Side-chain edits to a minibinder against a PPC domain-containing protein

The target was a PPC domain-containing protein from Candidatus Thermoplasmatota.

Target sequence: MFKREGNIVMAKFVEGDVIDNLKDLMQRVGGDSAVILNGIGMLEHARIGYFTGERYMEETLKEPAELVSLQGNIGKHGDTYVVHAHVALACSDHMLRGGHLMGGRVKVVNEIALHLLEELVIERVKEGDLMVMELRKR

Starting binder sequence: GKTVEVDEDASKAEKKAAALAAYEGDPEAQKVIKEEFAILAKNGIDLKGFTSLTLRPNPDPFDPPPLRLSLTR

All structures and binding effects were computed rather than measured, and only experiments could confirm them.

1. The first variant made the binder edits Lys42Trp and Leu69Tyr. Lys42, on the second helix, had formed a salt bridge with target Glu54, while Leu69, on the second strand, only grazed target Glu58. The pair was predicted to be very harmful, leaving the starting design as the incumbent. No reliable pose emerged, so the lost charge pair and the added bulk both remained possible causes.

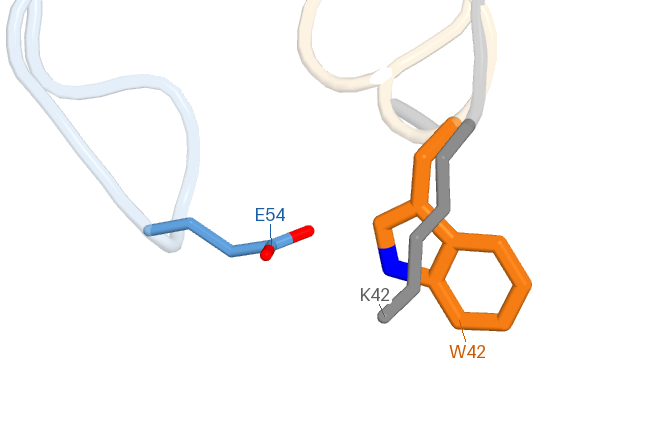
Lys42Trp beside target Glu54, with the variant laid onto the earlier pose; the old side chain is gray, the new one orange and target residues blue. The close-ups each come from a single predicted structure, whose polar contacts are dashed; the text counts only contacts that most of the models share.

2. Leu40Glu replaced a second-helix leucine that rested against target Met57. The edit was predicted to be harmful and was dropped. The binder could not be placed with confidence, probably because a carboxylate is a poor partner for a nonpolar methionine.

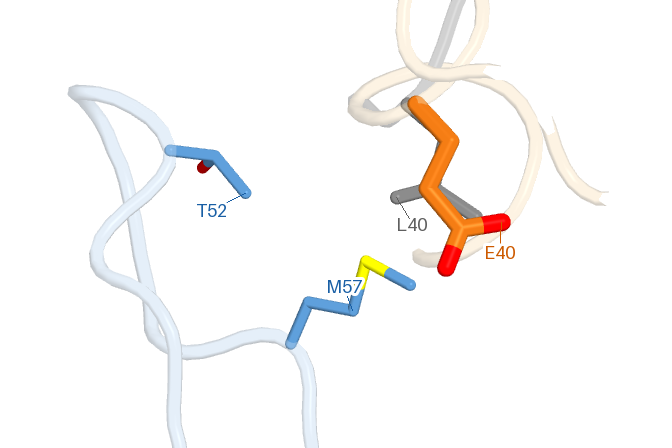
Leu40Glu with target Thr52 and Met57.

3. Leu71Asn changed a second-strand residue whose side chain touched target Met57 and whose backbone was hydrogen-bonded to that of target Glu58 and Thr60. Predicted to be very harmful, it was rejected. No dependable binding geometry remained, suggesting that the strand pairing needed nonpolar packing beside it.

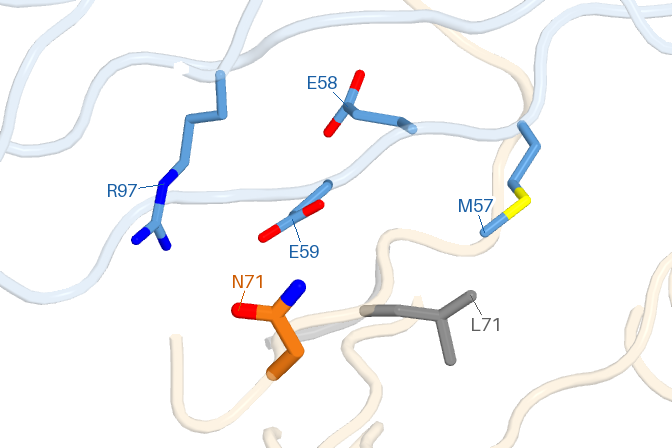
Leu71Asn, laid onto the earlier pose, with target Met57, Glu58, Glu59 and Arg97.

4. Phe62Tyr and Thr72Val altered a loop residue lying against target Met131 and a strand residue against target Lys62. They were predicted to be harmless but no improvement, and the incumbent stayed. Both contacts survived, and Tyr62 also reached target His77 and Thr80, while binder Ile45 left target Thr52. Both sites appeared to tolerate a side chain of similar shape.

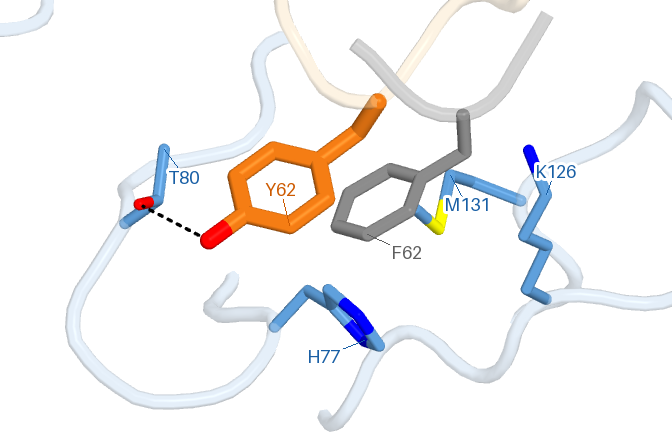
Phe62Tyr among target His77, Thr80, Lys126 and Met131.

5. Leu40Val shortened a side chain touching target Met57, and Pro64Lys replaced a loop proline that brushed target Asp129. The combination was predicted to be harmful and was not kept. Its pose was uncertain. Valine may have had too little reach, or the loop may have loosened without proline.

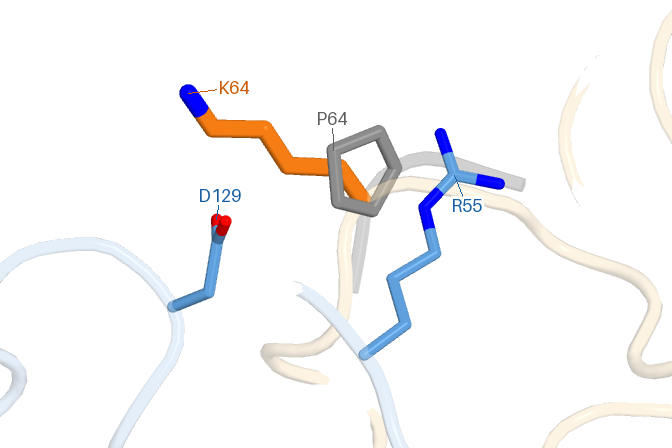
Pro64Lys near target Arg55 and Asp129.

6. Leu71Phe returned to the leucine that met target Met57 and paired with the target backbone at Glu58 and Thr60. This edit was predicted to be helpful, and the variant became the incumbent. Phe71 kept the same partners, so no new contact explained the gain. A broader nonpolar face may have covered the methionine better, consistent with the poor showing of asparagine.

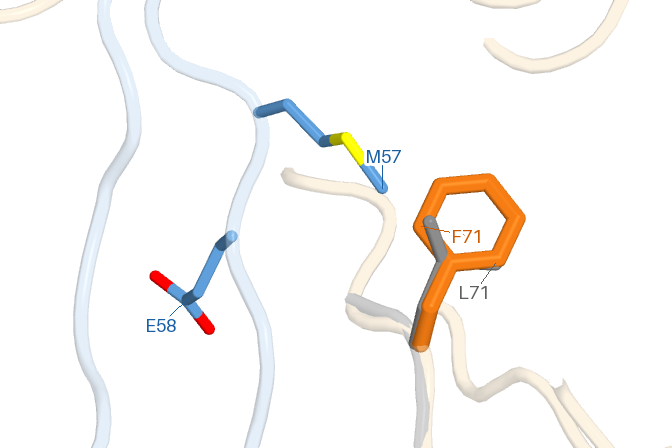
Leu71Phe with target Met57 and Glu58.

7. Ile39His, Ile45Trp and Arg68Met came together. Helix residue Ile39 had touched target Glu54 and Arg55, and loop residue Ile45 target Tyr50, Thr52 and Met57; strand residue Arg68 had made a salt bridge with target Glu58. The set was predicted to be very harmful and was discarded. With no trustworthy pose, the effects of a polar histidine, a bulky tryptophan and a lost charge could not be separated.

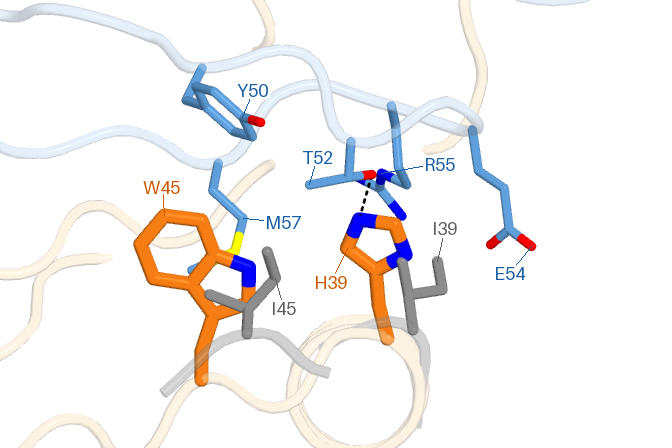
Ile39His and Ile45Trp with target Tyr50, Thr52, Glu54, Arg55 and Met57.

8. The next variant combined Lys42Arg, Pro64Lys and Arg73Asp. Lys42 and the terminal Arg73 had formed salt bridges with target Glu54 and Glu59, respectively, whereas Pro64 had no lasting partner. These edits were predicted to be very harmful, and none was retained. Arg42 preserved its bridge and Lys64 stayed unengaged. Asp73 paired with target Arg97 and made a backbone hydrogen bond to target Lys62, but put negative charge beside Glu59, a plausible source of the penalty.

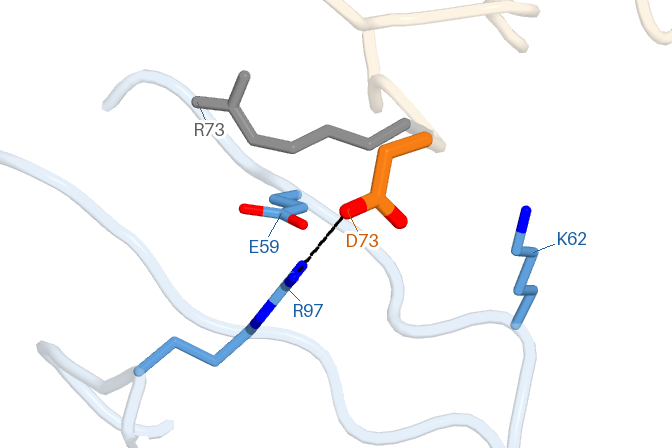
Arg73Asp with target Glu59, Lys62 and Arg97.

9. Ile39Tyr, Arg68His and Ser70Thr were tried jointly. Ile39 had leaned on target Glu54 and Arg55, Arg68 had paired with target Glu58, and strand residue Ser70 had hydrogen-bonded to target Glu58 and Thr60. The variant was predicted to be harmful, so the incumbent stood. Tyr39 traded Glu54 for target Thr52, and Thr70 added a bond to the Thr60 backbone. However, His68 lost Glu58 and binder Asn43 lost its hydrogen bond to Glu54, which may have outweighed the gains.

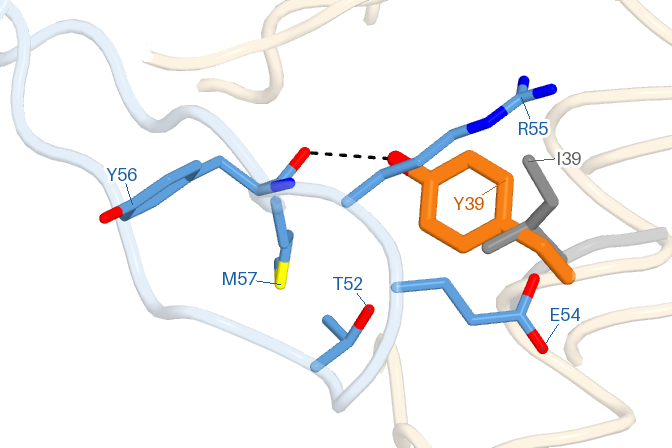
Ile39Tyr with target Thr52, Glu54, Arg55, Tyr56 and Met57.

10. Arg68Tyr alone replaced the arginine that bridged to target Glu58, touched target Met102 and hydrogen-bonded to the backbone of target Tyr56. It was predicted to be harmful and was set aside. Tyr68 hydrogen-bonded to target Arg47 and Glu58 but gave up the other partners. A neutral hydroxyl seemed an inadequate substitute for a positive charge beside the glutamate.

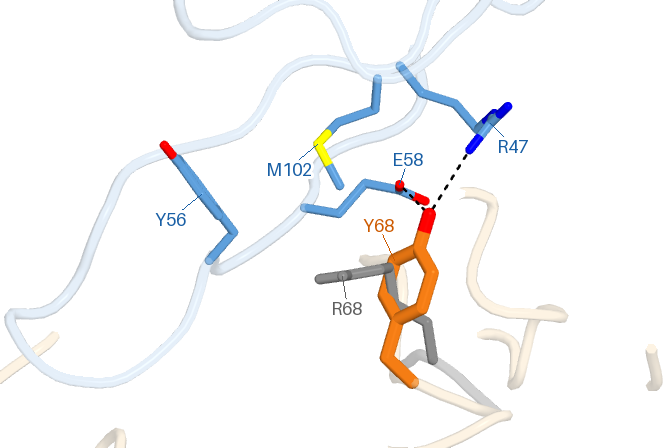
Arg68Tyr with target Arg47, Tyr56, Glu58 and Met102.

11. Ile39Val trimmed the residue against target Glu54 and Arg55, while Pro65Tyr replaced a loop proline with no persistent contact in the incumbent. Together they were predicted to be helpful, and both were carried forward. Val39 touched target Thr52 and Arg55, and Tyr65 and binder Glu36 now packed against that arginine too. Enclosing its long side chain may have offset polar contacts lost elsewhere, although neither edit was tested alone.

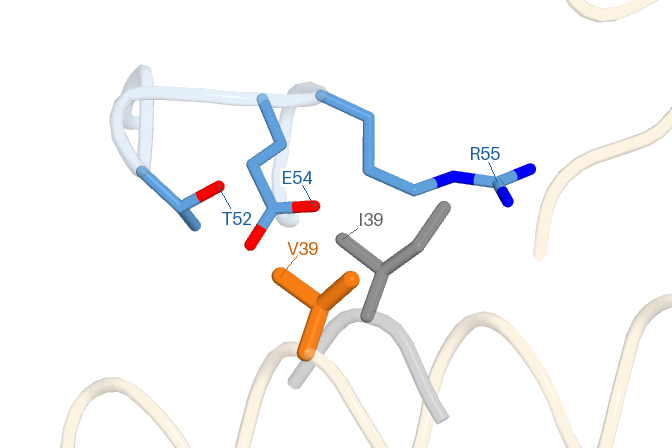
Ile39Val beside target Thr52, Glu54 and Arg55.

12. Leu40Tyr, Pro64Arg and Ser70Thr followed. Leu40 had contacted target Met57, Pro64 now lay against target Asp129, and Ser70 had hydrogen-bonded to target Glu58 and Thr60. Predicted to be helpful, this variant became the incumbent. Tyr40 spanned target Thr52 and Met57, Arg64 formed a salt bridge with Asp129 despite approaching target Arg55, and Thr70 added a bond to the Thr60 backbone. Any of these could have contributed, though Ser70Thr had also appeared in the rejected variant 9.

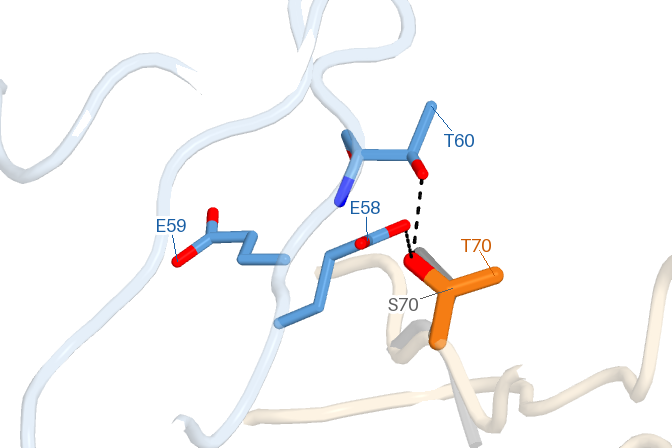
Ser70Thr with target Glu58, Glu59 and Thr60.

13. Thr70Val exchanged the hydroxyl that bonded to target Glu58 and Thr60 for a methyl group. The edit was predicted to be very harmful, and threonine was retained. Val70 still touched Glu58, but the hydrogen bonds vanished, as did the salt bridge from binder Asp63 to target Arg55. Because valine and threonine are nearly the same shape, the result pointed to the hydroxyl itself.

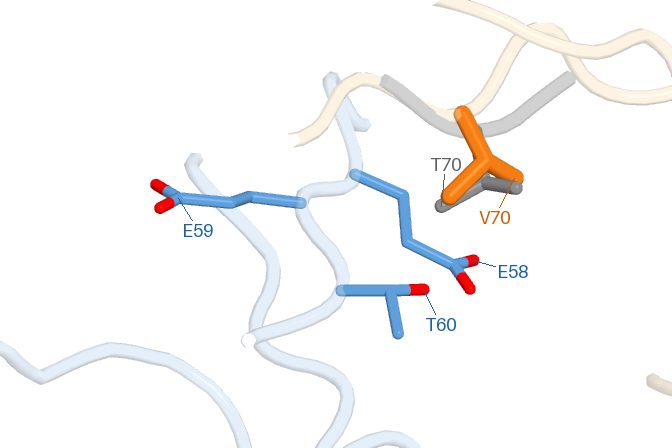
Thr70Val with target Glu58, Glu59 and Thr60.

14. Asp63Glu lengthened a loop residue paired with target Arg55, and Leu69Phe enlarged one that skimmed target Glu58. The two were predicted to be very harmful and were dropped. Glu63 lost the salt bridge, binder Arg64 came away from Arg55, and Phe69 gained nothing. The charge may have needed exact placement, but the ring could also have been responsible, since variant 1 likewise put an aromatic residue at position 69.

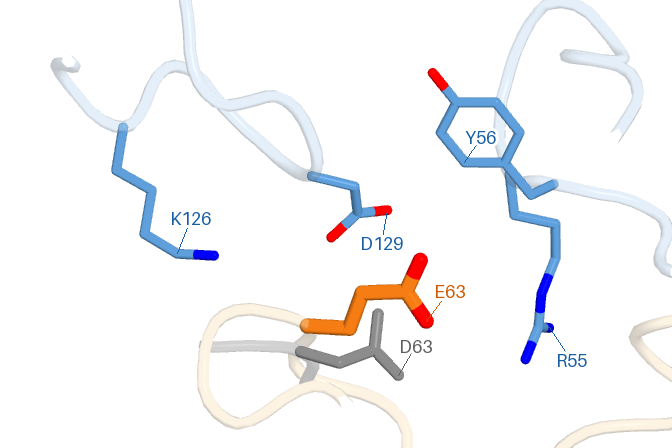
Asp63Glu with target Arg55, Tyr56, Lys126 and Asp129.

15. Val39Asn and Phe62Met replaced a valine that by now touched target Glu54 and a ring lying against target His77, Thr80 and Met131. This pairing was predicted to be harmful, and the incumbent held. Met62 kept the packing partners but lost a backbone hydrogen bond to target Lys126. Asn39 bonded to target Thr52, while binder Tyr40, Asn43 and Asp63 lost contacts, so the new bond may have come at the expense of existing ones.

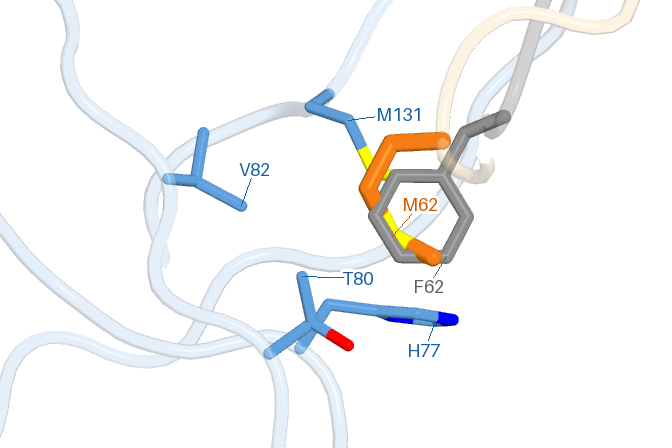
Phe62Met with target His77, Thr80, Val82 and Met131.

16. Phe50Thr removed a loop ring that covered target Met57 and Glu59. It was predicted to be very harmful and was rejected. Thr50 found no stable partner. Binder Leu47 moved onto Met57, but apparently could not replace the broad aromatic surface.

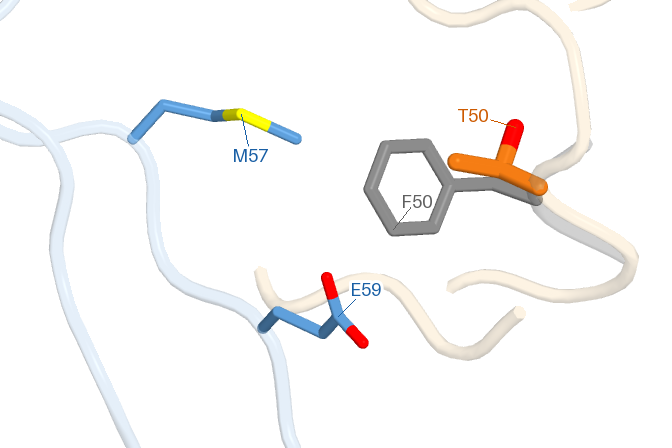
Phe50Thr with target Met57 and Glu59.

17. Leu47Asn, Phe50Arg and Arg64Tyr altered three loop residues. Leu47 had lightly touched target Met57, Phe50 had covered target Met57 and Glu59, and Arg64 had paired with target Asp129. The variant was predicted to be very harmful and was not adopted. It gave no credible pose. Losing Phe50 was a likely contributor, given variant 16, though the other edits may have added to the cost.

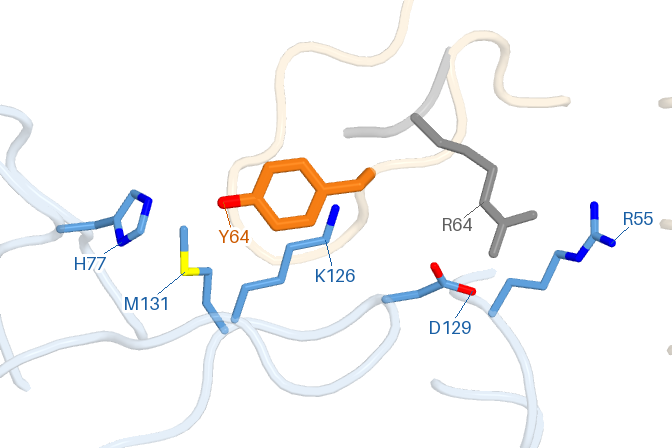
Arg64Tyr with target Arg55, His77, Lys126, Asp129 and Met131.

The best design overall was variant 12, which carried Ile39Val, Leu40Tyr, Pro64Arg, Pro65Tyr, Ser70Thr and Leu71Phe. It was predicted to be far better than the starting binder, with a confidently modelled interface.

Final binder sequence: GKTVEVDEDASKAEKKAAALAAYEGDPEAQKVIKEEFAVYAKNGIDLKGFTSLTLRPNPDPFDRYPLRLTFTR

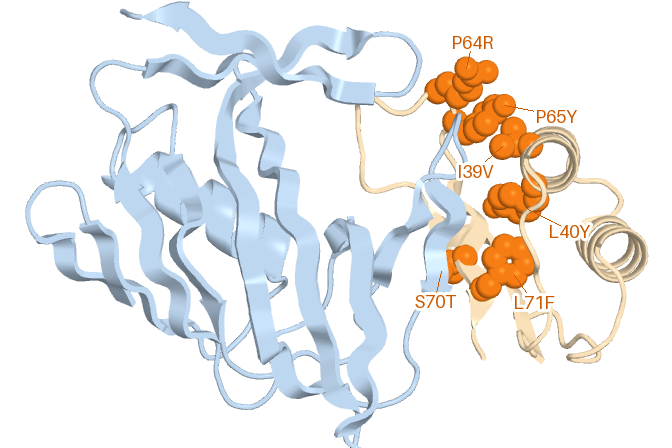
The final complex, with the target pale blue, the binder pale orange and side chains that differ from the start as orange spheres.

The predictions favored a binder that paired a strand with the target backbone at Glu58 and Thr60 and surrounded target Met57 with large, mostly nonpolar side chains. Single edits gave the clearest support for phenylalanine at binder positions 50 and 71, a hydroxyl at 70 and arginine at 68, facing target Glu58. Combined edits more tentatively favored binder Tyr40 beside the methionine, a compact Val39, Asp63 and Tyr65 against target Arg55, and Arg64 and Arg73 opposite target Asp129 and Glu59. Binder position 62 appeared to accept phenylalanine or tyrosine. The predictions argued against small polar or charged residues around target Met57, against removing the hydroxyl or positive charge facing target Glu58 and, less certainly, against an acid at binder position 73 or an aromatic ring at 69.